Researcher: The target is a helix-turn-helix domain-containing protein from Leuconostoc: MNRLKELREKQKISLAKLSKILKNKYSQNPSPQTLMRYEKEENQPRTDIFESLADYFDVDPEYLVGWSDIKRKNAQ

The starting nanobody, numbered sequentially along its chain, is: QLQLVESGGGLVQAGGSMRLSCAASGSISTYVMGWHRQAPGKQRELVAAIFLTAIKYDDSVKGRFTISRDNTKNTVYLQMNSLKVEDTAVYYCARSKNVGFANAYWGQGTQVTVSS

Predicted starting complex, target first:
Amino acid sequence: MNRLKELREKQKISLAKLSKILKNKYSQNPSPQTLMRYEKEENQPRTDIFESLADYFDVDPEYLVGWSDIKRKNAQ
Amino acid sequence: QLQLVESGGGLVQAGGSMRLSCAASGSISTYVMGWHRQAPGKQRELVAAIFLTAIKYDDSVKGRFTISRDNTKNTVYLQMNSLKVEDTAVYYCARSKNVGFANAYWGQGTQVTVSS
Repeated sequence: MNRLKELREKQKISLAKLSKILKNKYSQNPSPQTLMRYEKEENQPRTDIFESLADYFDVDPEYLVGWSDIKRKNAQ
Repeated sequence: QLQLVESGGGLVQAGGSMRLSCAASGSISTYVMGWHRQAPGKQRELVAAIFLTAIKYDDSVKGRFTISRDNTKNTVYLQMNSLKVEDTAVYYCARSKNVGFANAYWGQGTQVTVSS
């Protein structure tokens, strides 16, 4: 189970806000509905969108997909 | 219907290497792909998984096995080095939408036998 919803809600931002962040910072345009489907695992993101989400939330890819409990390896 | 066909298994001496392939009849690029294995009398266990840029290995194979994929060929690989007798098992390829492999599609498996 991925952590996308958990990470977004911890920052208290909407799907619409996250969509805007991806557009403004990463030049990517997934709709809020598309992001909701990623959170529910109904669709999966392309690699570039997945990496942008990991970068935005400042976590390793393995943490984002729930394979690790460590947000960033070697964070020190 | 999706088909997953494993190949590359066989008999190998301990310390040797072997490469497994899993050819899919459909796209794999946005799915969780993985290798599981089942030794006689044991439960099937995850060996390695890949999803986008994320990779997971069972602790017993870290540093010896490498999962990779070629999305243009719809193929997943498992490179197995420094093989041990305890790696002897039937190896299964799986595709799922879920990182826990719920409702996964499974191949028929390929036998890997490591002799001492």

Modeller: All structures and binding outcomes here are computed predictions, not experimental measurements.

Researcher: In the binder's CDR1, T30 only grazes the target's Q44 and P45. What does T30V do?

Modeller: It is predicted to be tolerated, ranking about level with the starting design, which remains our reference. Valine brushes only Q44, so the threonine hydroxyl seems to contribute little.

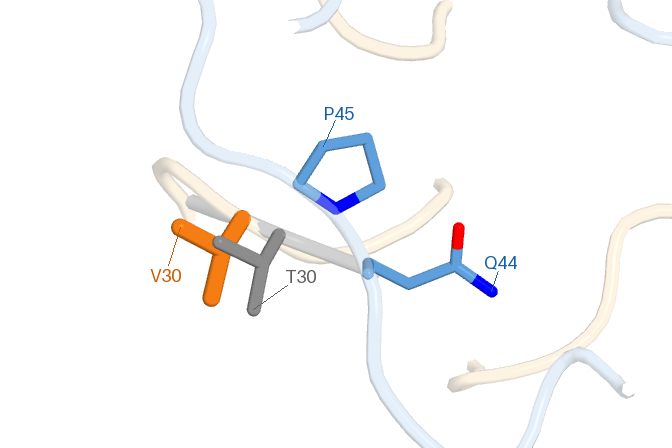
T30V beside target Q44 and P45, with the old side chain gray, the new one orange and target residues blue. Each close-up shows one of several predicted models, with close polar atoms joined by dashes; a bond that most other predictions lack is treated as absent in the text.

Researcher: T53 in CDR2 rests against the target's E51. How does T53W fare?

Modeller: It ranks lower than the reference. The variant cannot be placed reliably on the target, so there are no contacts to interpret, though the indole may be too bulky here.

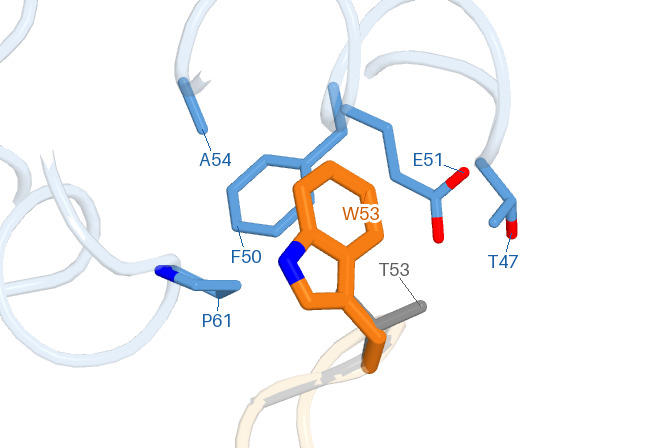
T53W overlaid on the reference pose, near target T47, F50, E51 and P61.

Researcher: I55 in CDR2 makes a backbone hydrogen bond to the target's E62. What about I55W?

Modeller: It scores about the same, so I55 stays. The bond persists, and in CDR3 the binder's V99 gains a backbone hydrogen bond to target W67. Position 55 probably accepts the change because it works through its main chain.

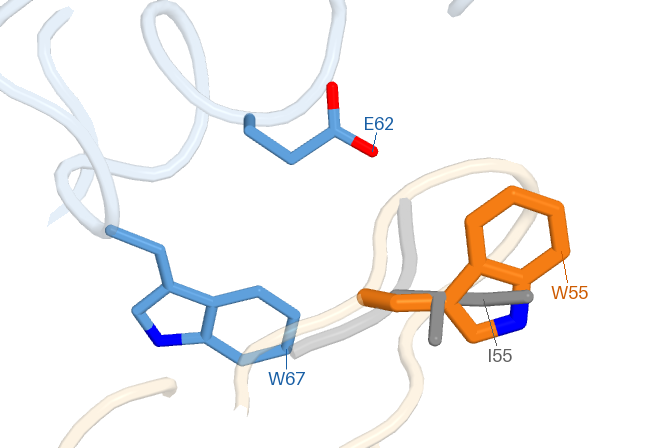
I55W with target E62 and W67.

Researcher: Back at T30, with its slight contact to target Q44 and P45, what does T30N give?

Modeller: Essentially the same ranking, and the reference stands. Asparagine skims the target's Q44, P45 and R46, apparently too lightly to matter.

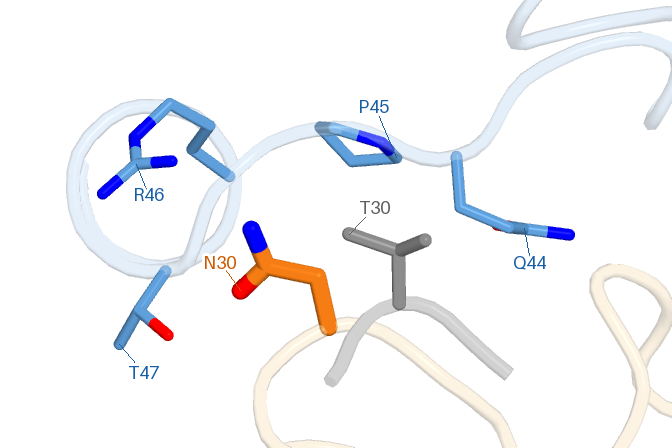
T30N alongside target Q44, P45, R46 and T47.

Researcher: A49 in CDR2 touches target W67, and K97 in CDR3 bonds through its backbone to target Q44. How does A49V+K97Q compare?

Modeller: The pair is predicted to be tolerated, without displacing the reference. V49 still meets W67, and Q97 keeps the hydrogen bond, which needs no particular side chain.

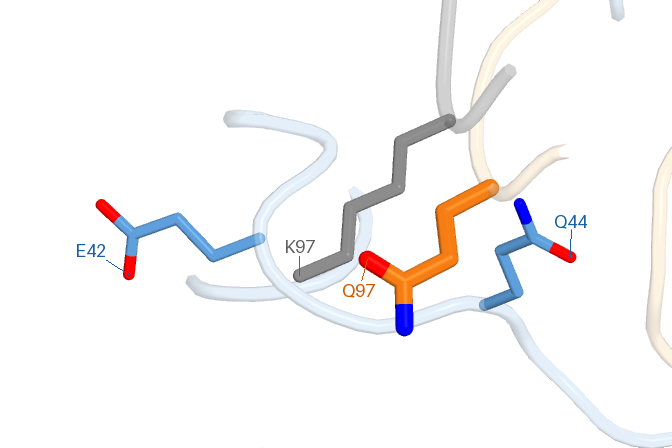
The K97Q mutation with target E42 and Q44.

Researcher: And K97Y alone, at that same backbone link to target Q44?

Modeller: It ranks level with the reference and is not kept. The link survives, and binder T53 gains a hydrogen bond to target E51. Again, the main chain seems to be what counts at 97.

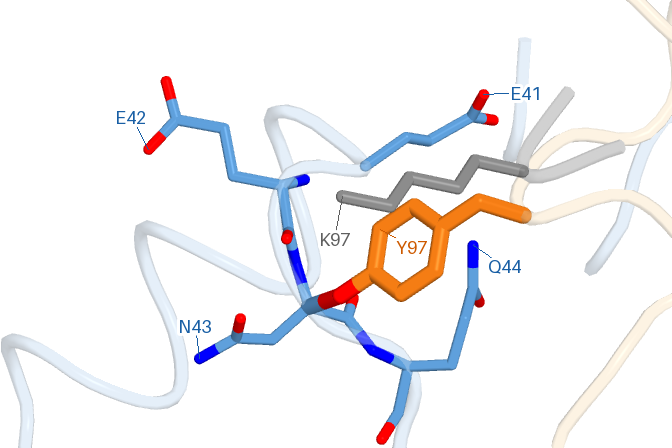
K97Y near target E41, E42, N43 and Q44.

Researcher: F51 in CDR2 lies against the target's Q44, V65 and W67. What happens with F51D?

Modeller: It is a far poorer predicted binder, with no dependable placement on the target. Aspartate likely removes hydrophobic contact while pushing a charge against nonpolar side chains.

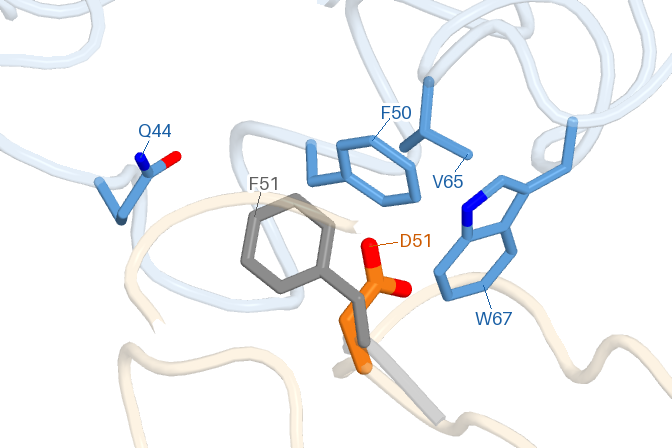
F51D superimposed on the reference pose, among target Q44, F50, V65 and W67.

Researcher: L52 in CDR2 contacts target F50, while N98 in CDR3 hardly reaches target E41. What about L52V+N98H?

Modeller: It ranks far higher and becomes the reference. V52 meets both T47 and F50 of the target, and H98 settles against E41. Binder F51 trades target V65 for P45, binder K97 hydrogen-bonds to the backbone of target E42, and the backbone of binder V99 bonds to E41. Both loops may be seated better, but neither mutation can be credited separately.

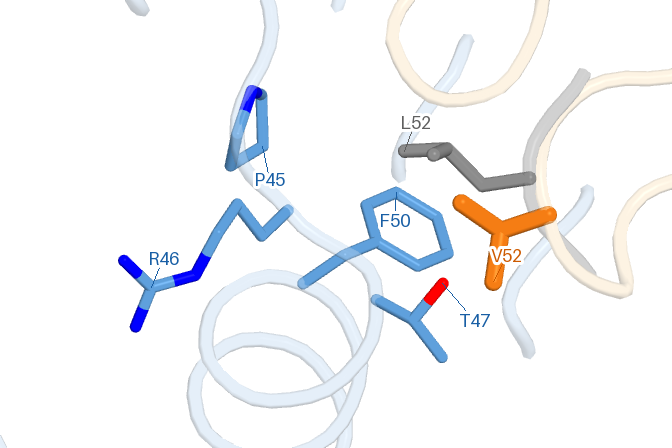
The L52V mutation with target P45, R46, T47 and F50.

Researcher: A54 in the binder's CDR2 is surrounded by target P61, E62, V65 and W67. How does A54L do?

Modeller: It scores far below the new reference. Leucine keeps those neighbours and reaches target F50, but binder V52 loses F50 and binder I55 loses its backbone bond to E62, among other shifts. The larger side chain probably wedges CDR2 out of position.

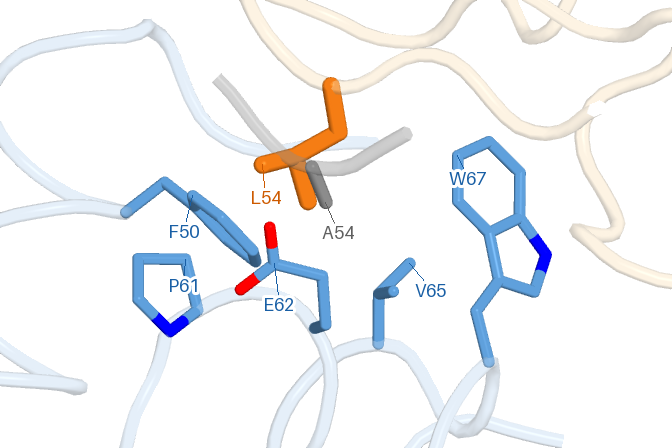
A54L amid target F50, P61, E62, V65 and W67.

Researcher: Binder V99 now touches target M1, E41, V65 and W67, with backbone hydrogen bonds to E41 and W67. What does V99R do?

Modeller: It is predicted to be severely damaging. Arginine forms a salt bridge with E41 and hydrogen bonds to the backbones of M1 and V65, yet its own backbone bonds are gone, as is the bond from binder K97 to target E42. Accommodating the long side chain seems to cost CDR3 its close main-chain fit.

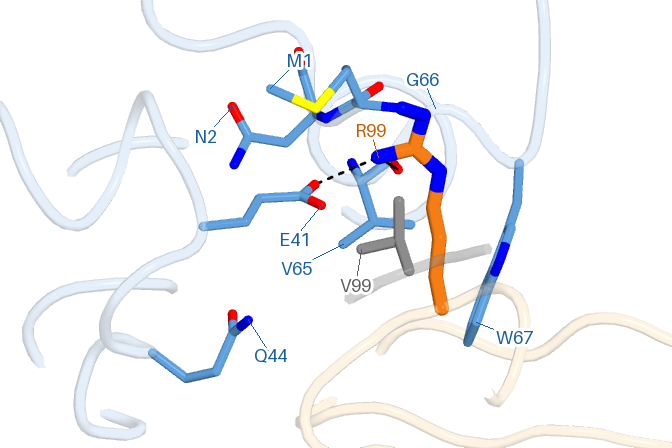
V99R with target M1, E41, V65 and W67.

Researcher: In CDR1, T30 now leans on target R46, and V32 on target W67. How does T30Q+V32D rank?

Modeller: Far lower, and its binding geometry is uncertain. A carboxylate against the W67 ring is the likelier cause, since position 30 accepts other mutations in the starting design, but this variant does not separate the two.

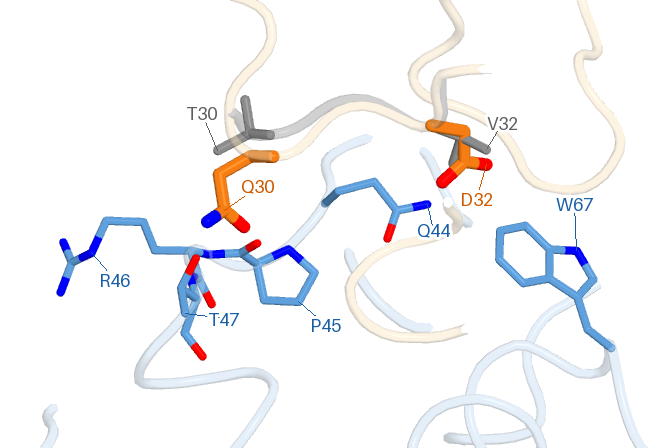
T30Q+V32D laid over the reference pose, near target Q44, P45, R46 and W67.

Researcher: What about V99K, replacing the valine whose backbone bonds to target E41 and W67?

Modeller: It scores far below the reference. Lysine makes a salt bridge with E41 and contacts target V65 and W67, but both backbone bonds disappear, along with binder K97's bond to target E42. As with arginine, charge pairing apparently cannot make up for them.

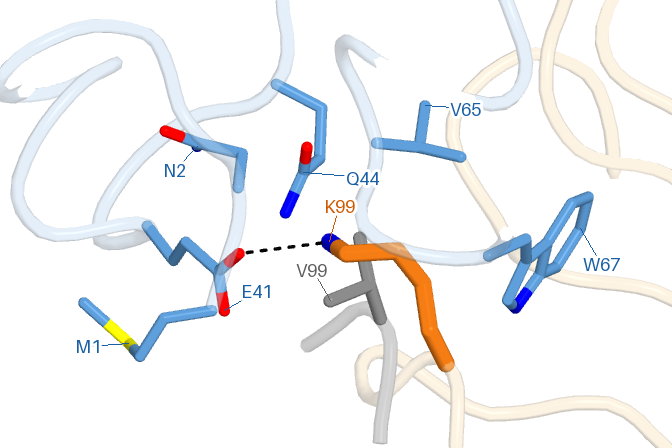
V99K beside target M1, E41, V65 and W67.

Researcher: Binder F51 currently sits against target Q44, P45, F50 and W67. How does F51L fare?

Modeller: It is a better predicted binder and is carried forward as the reference. Leucine contacts target Q44, V65 and W67, while binder K97 loses its bond to target E42. The contacts do not readily explain the gain, though a smaller hydrophobic side chain may fit more comfortably.

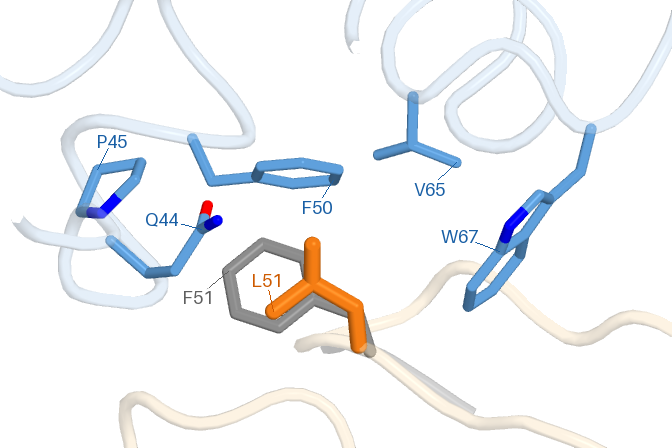
F51L among target Q44, P45, F50, V65 and W67.

Researcher: With L51 in place, binder A54 still meets target P61, E62, V65 and W67. What does A54L do here?

Modeller: It again ranks far lower. Leucine reaches target F50 and binder H98 gains a hydrogen bond to target E41, but the binder's T30, L51 and V52 lose target R46, V65 and F50, respectively. In both backgrounds, extra bulk seems to displace neighbouring contacts.

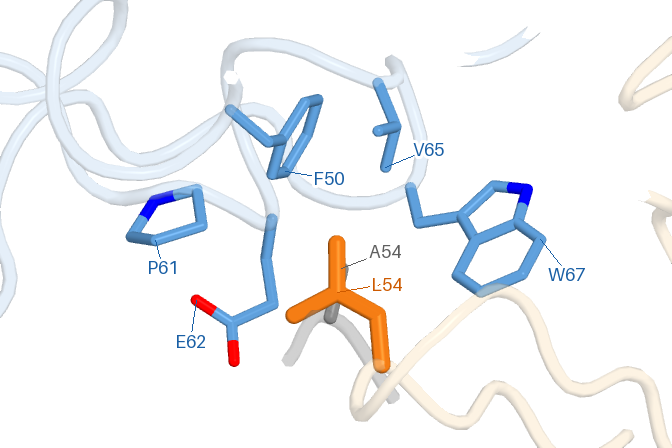
A54L with target F50, P61, E62, V65 and W67.

Researcher: Binder K97 has its backbone bond to target Q44, while V99 touches target M1, E41 and W67 and bonds to the latter two. What about K97G+V99D?

Modeller: The pair is predicted to be highly damaging, and no trustworthy complex emerges. Glycine may loosen CDR3, and aspartate may be repelled by E41. Either or both could be responsible.

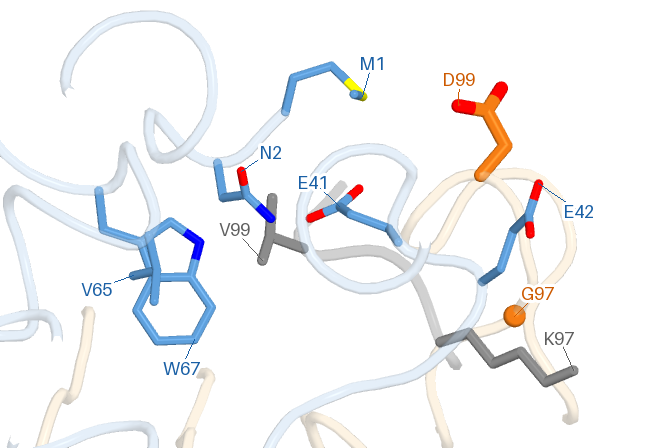
K97G+V99D overlaid on the reference pose, near target M1, E41, E42, V65 and W67.

Researcher: Binder L51 contacts target Q44, V65 and W67. How does L51Q compare?

Modeller: It scores far below the reference. Glutamine hydrogen-bonds to Q44 and keeps W67, but gives up V65. Elsewhere, binder H98 gains a bond to target E41 and binder T30 loses target R46. Together with F51D, this suggests that polar groups are costly to bury at 51.

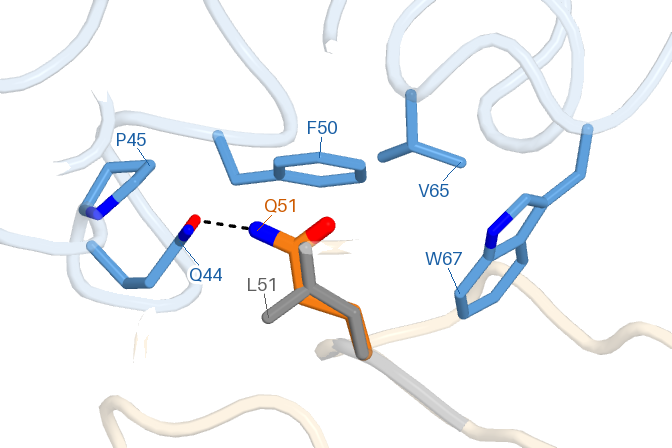
L51Q next to target Q44, P45, F50, V65 and W67.

Researcher: Binder A49 rests on target W67. What does A49V do by itself?

Modeller: It gives a much poorer predicted binder whose position on the target is unresolved. Valine is tolerated alongside K97Q in the starting design, so its effect depends on context. Perhaps the present interface leaves less room beside W67, but there are no contacts to confirm that.

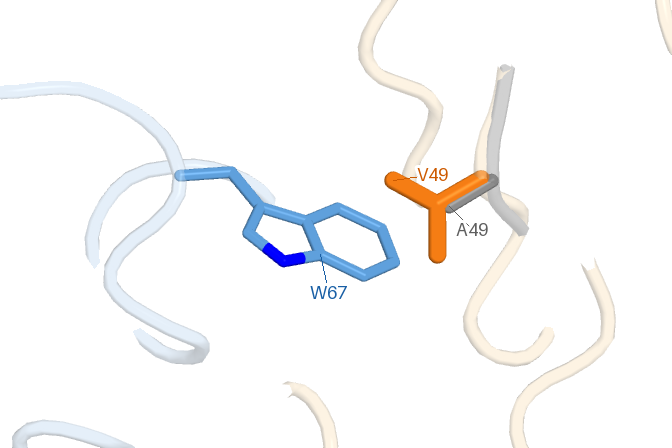
A49V superimposed on the reference pose beside target W67.

Researcher: And A49L, at the same contact with target W67?

Modeller: It also ranks far lower, without a reliable binding arrangement. That fits the idea of limited space in this reference, and alanine stays.

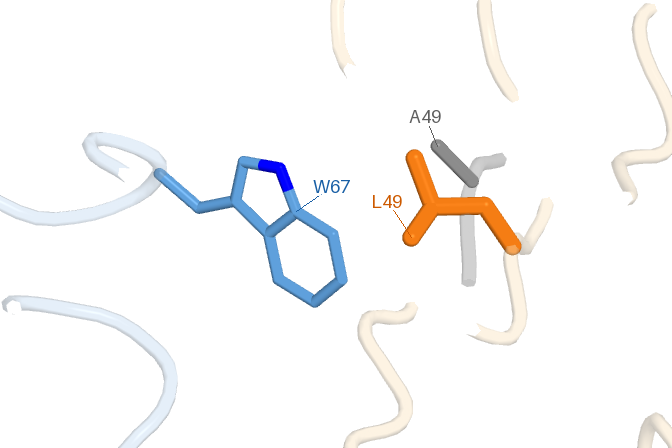
A49L next to target W67.

Researcher: Binder V99 lies against target M1, E41 and W67, with backbone bonds to E41 and W67. How does V99T fare?

Modeller: It is predicted to be advantageous and becomes the reference. Threonine keeps both backbone bonds, contacts target E41, V65 and W67, and adds hydrogen bonds to E41 and the backbone of M1. Its branched shape resembles valine's, so it probably supplies a hydroxyl without disturbing the loop.

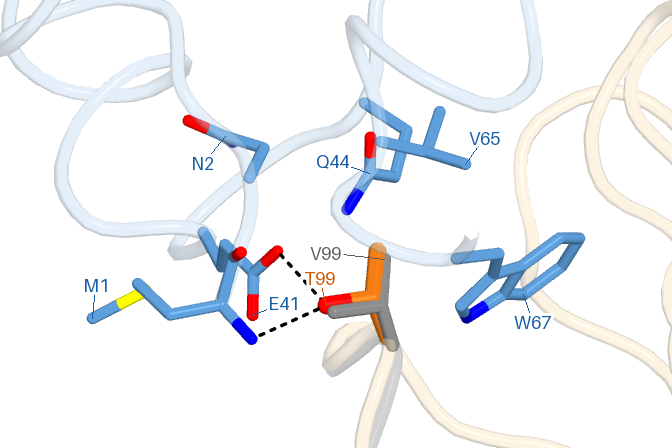
V99T with target M1, E41, V65 and W67.

Researcher: Which design is best overall?

Modeller: The one carrying F51L+L52V+N98H+V99T, which ranks far above the start and has a confidently predicted interface. Its sequence is: QLQLVESGGGLVQAGGSMRLSCAASGSISTYVMGWHRQAPGKQRELVAAILVTAIKYDDSVKGRFTISRDNTKNTVYLQMNSLKVEDTAVYYCARSKHTGFANAYWGQGTQVTVSS

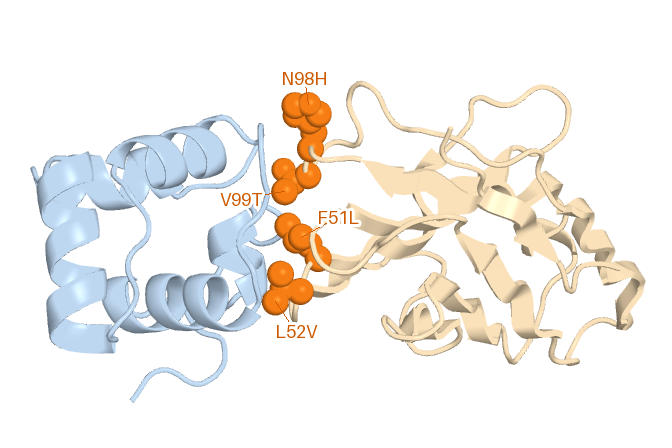
The whole final complex, with the target pale blue, the binder pale orange and side chains that differ from the start as orange spheres.

Researcher: What does this target want from a binder?

Modeller: The predictions favor a close, largely nonpolar fit around target W67, supplied by the binder's V32, A49, L51, A54, K56 and T99. Alanine suits 49 and 54, and 51 calls for a hydrophobic side chain, with leucine preferred to phenylalanine. V52 against target T47 and F50, and H98 against target E41, are favored as a pair.

They also favor keeping the binder's backbone hydrogen bonds, from 55 to target E62, from 97 to Q44, and from 99 to E41 and W67. A compact, branched side chain suits 99, especially threonine with its added hydrogen bonds. Positions 30, 55 and 97 look more permissive, at least in the starting design.

The changes to avoid are extra bulk at 49, 53 and 54, polar groups at 51, long positive side chains at 99 and, less certainly, aspartate at 32 or 99. On this surface, a new salt bridge is not predicted to pay for lost backbone bonds.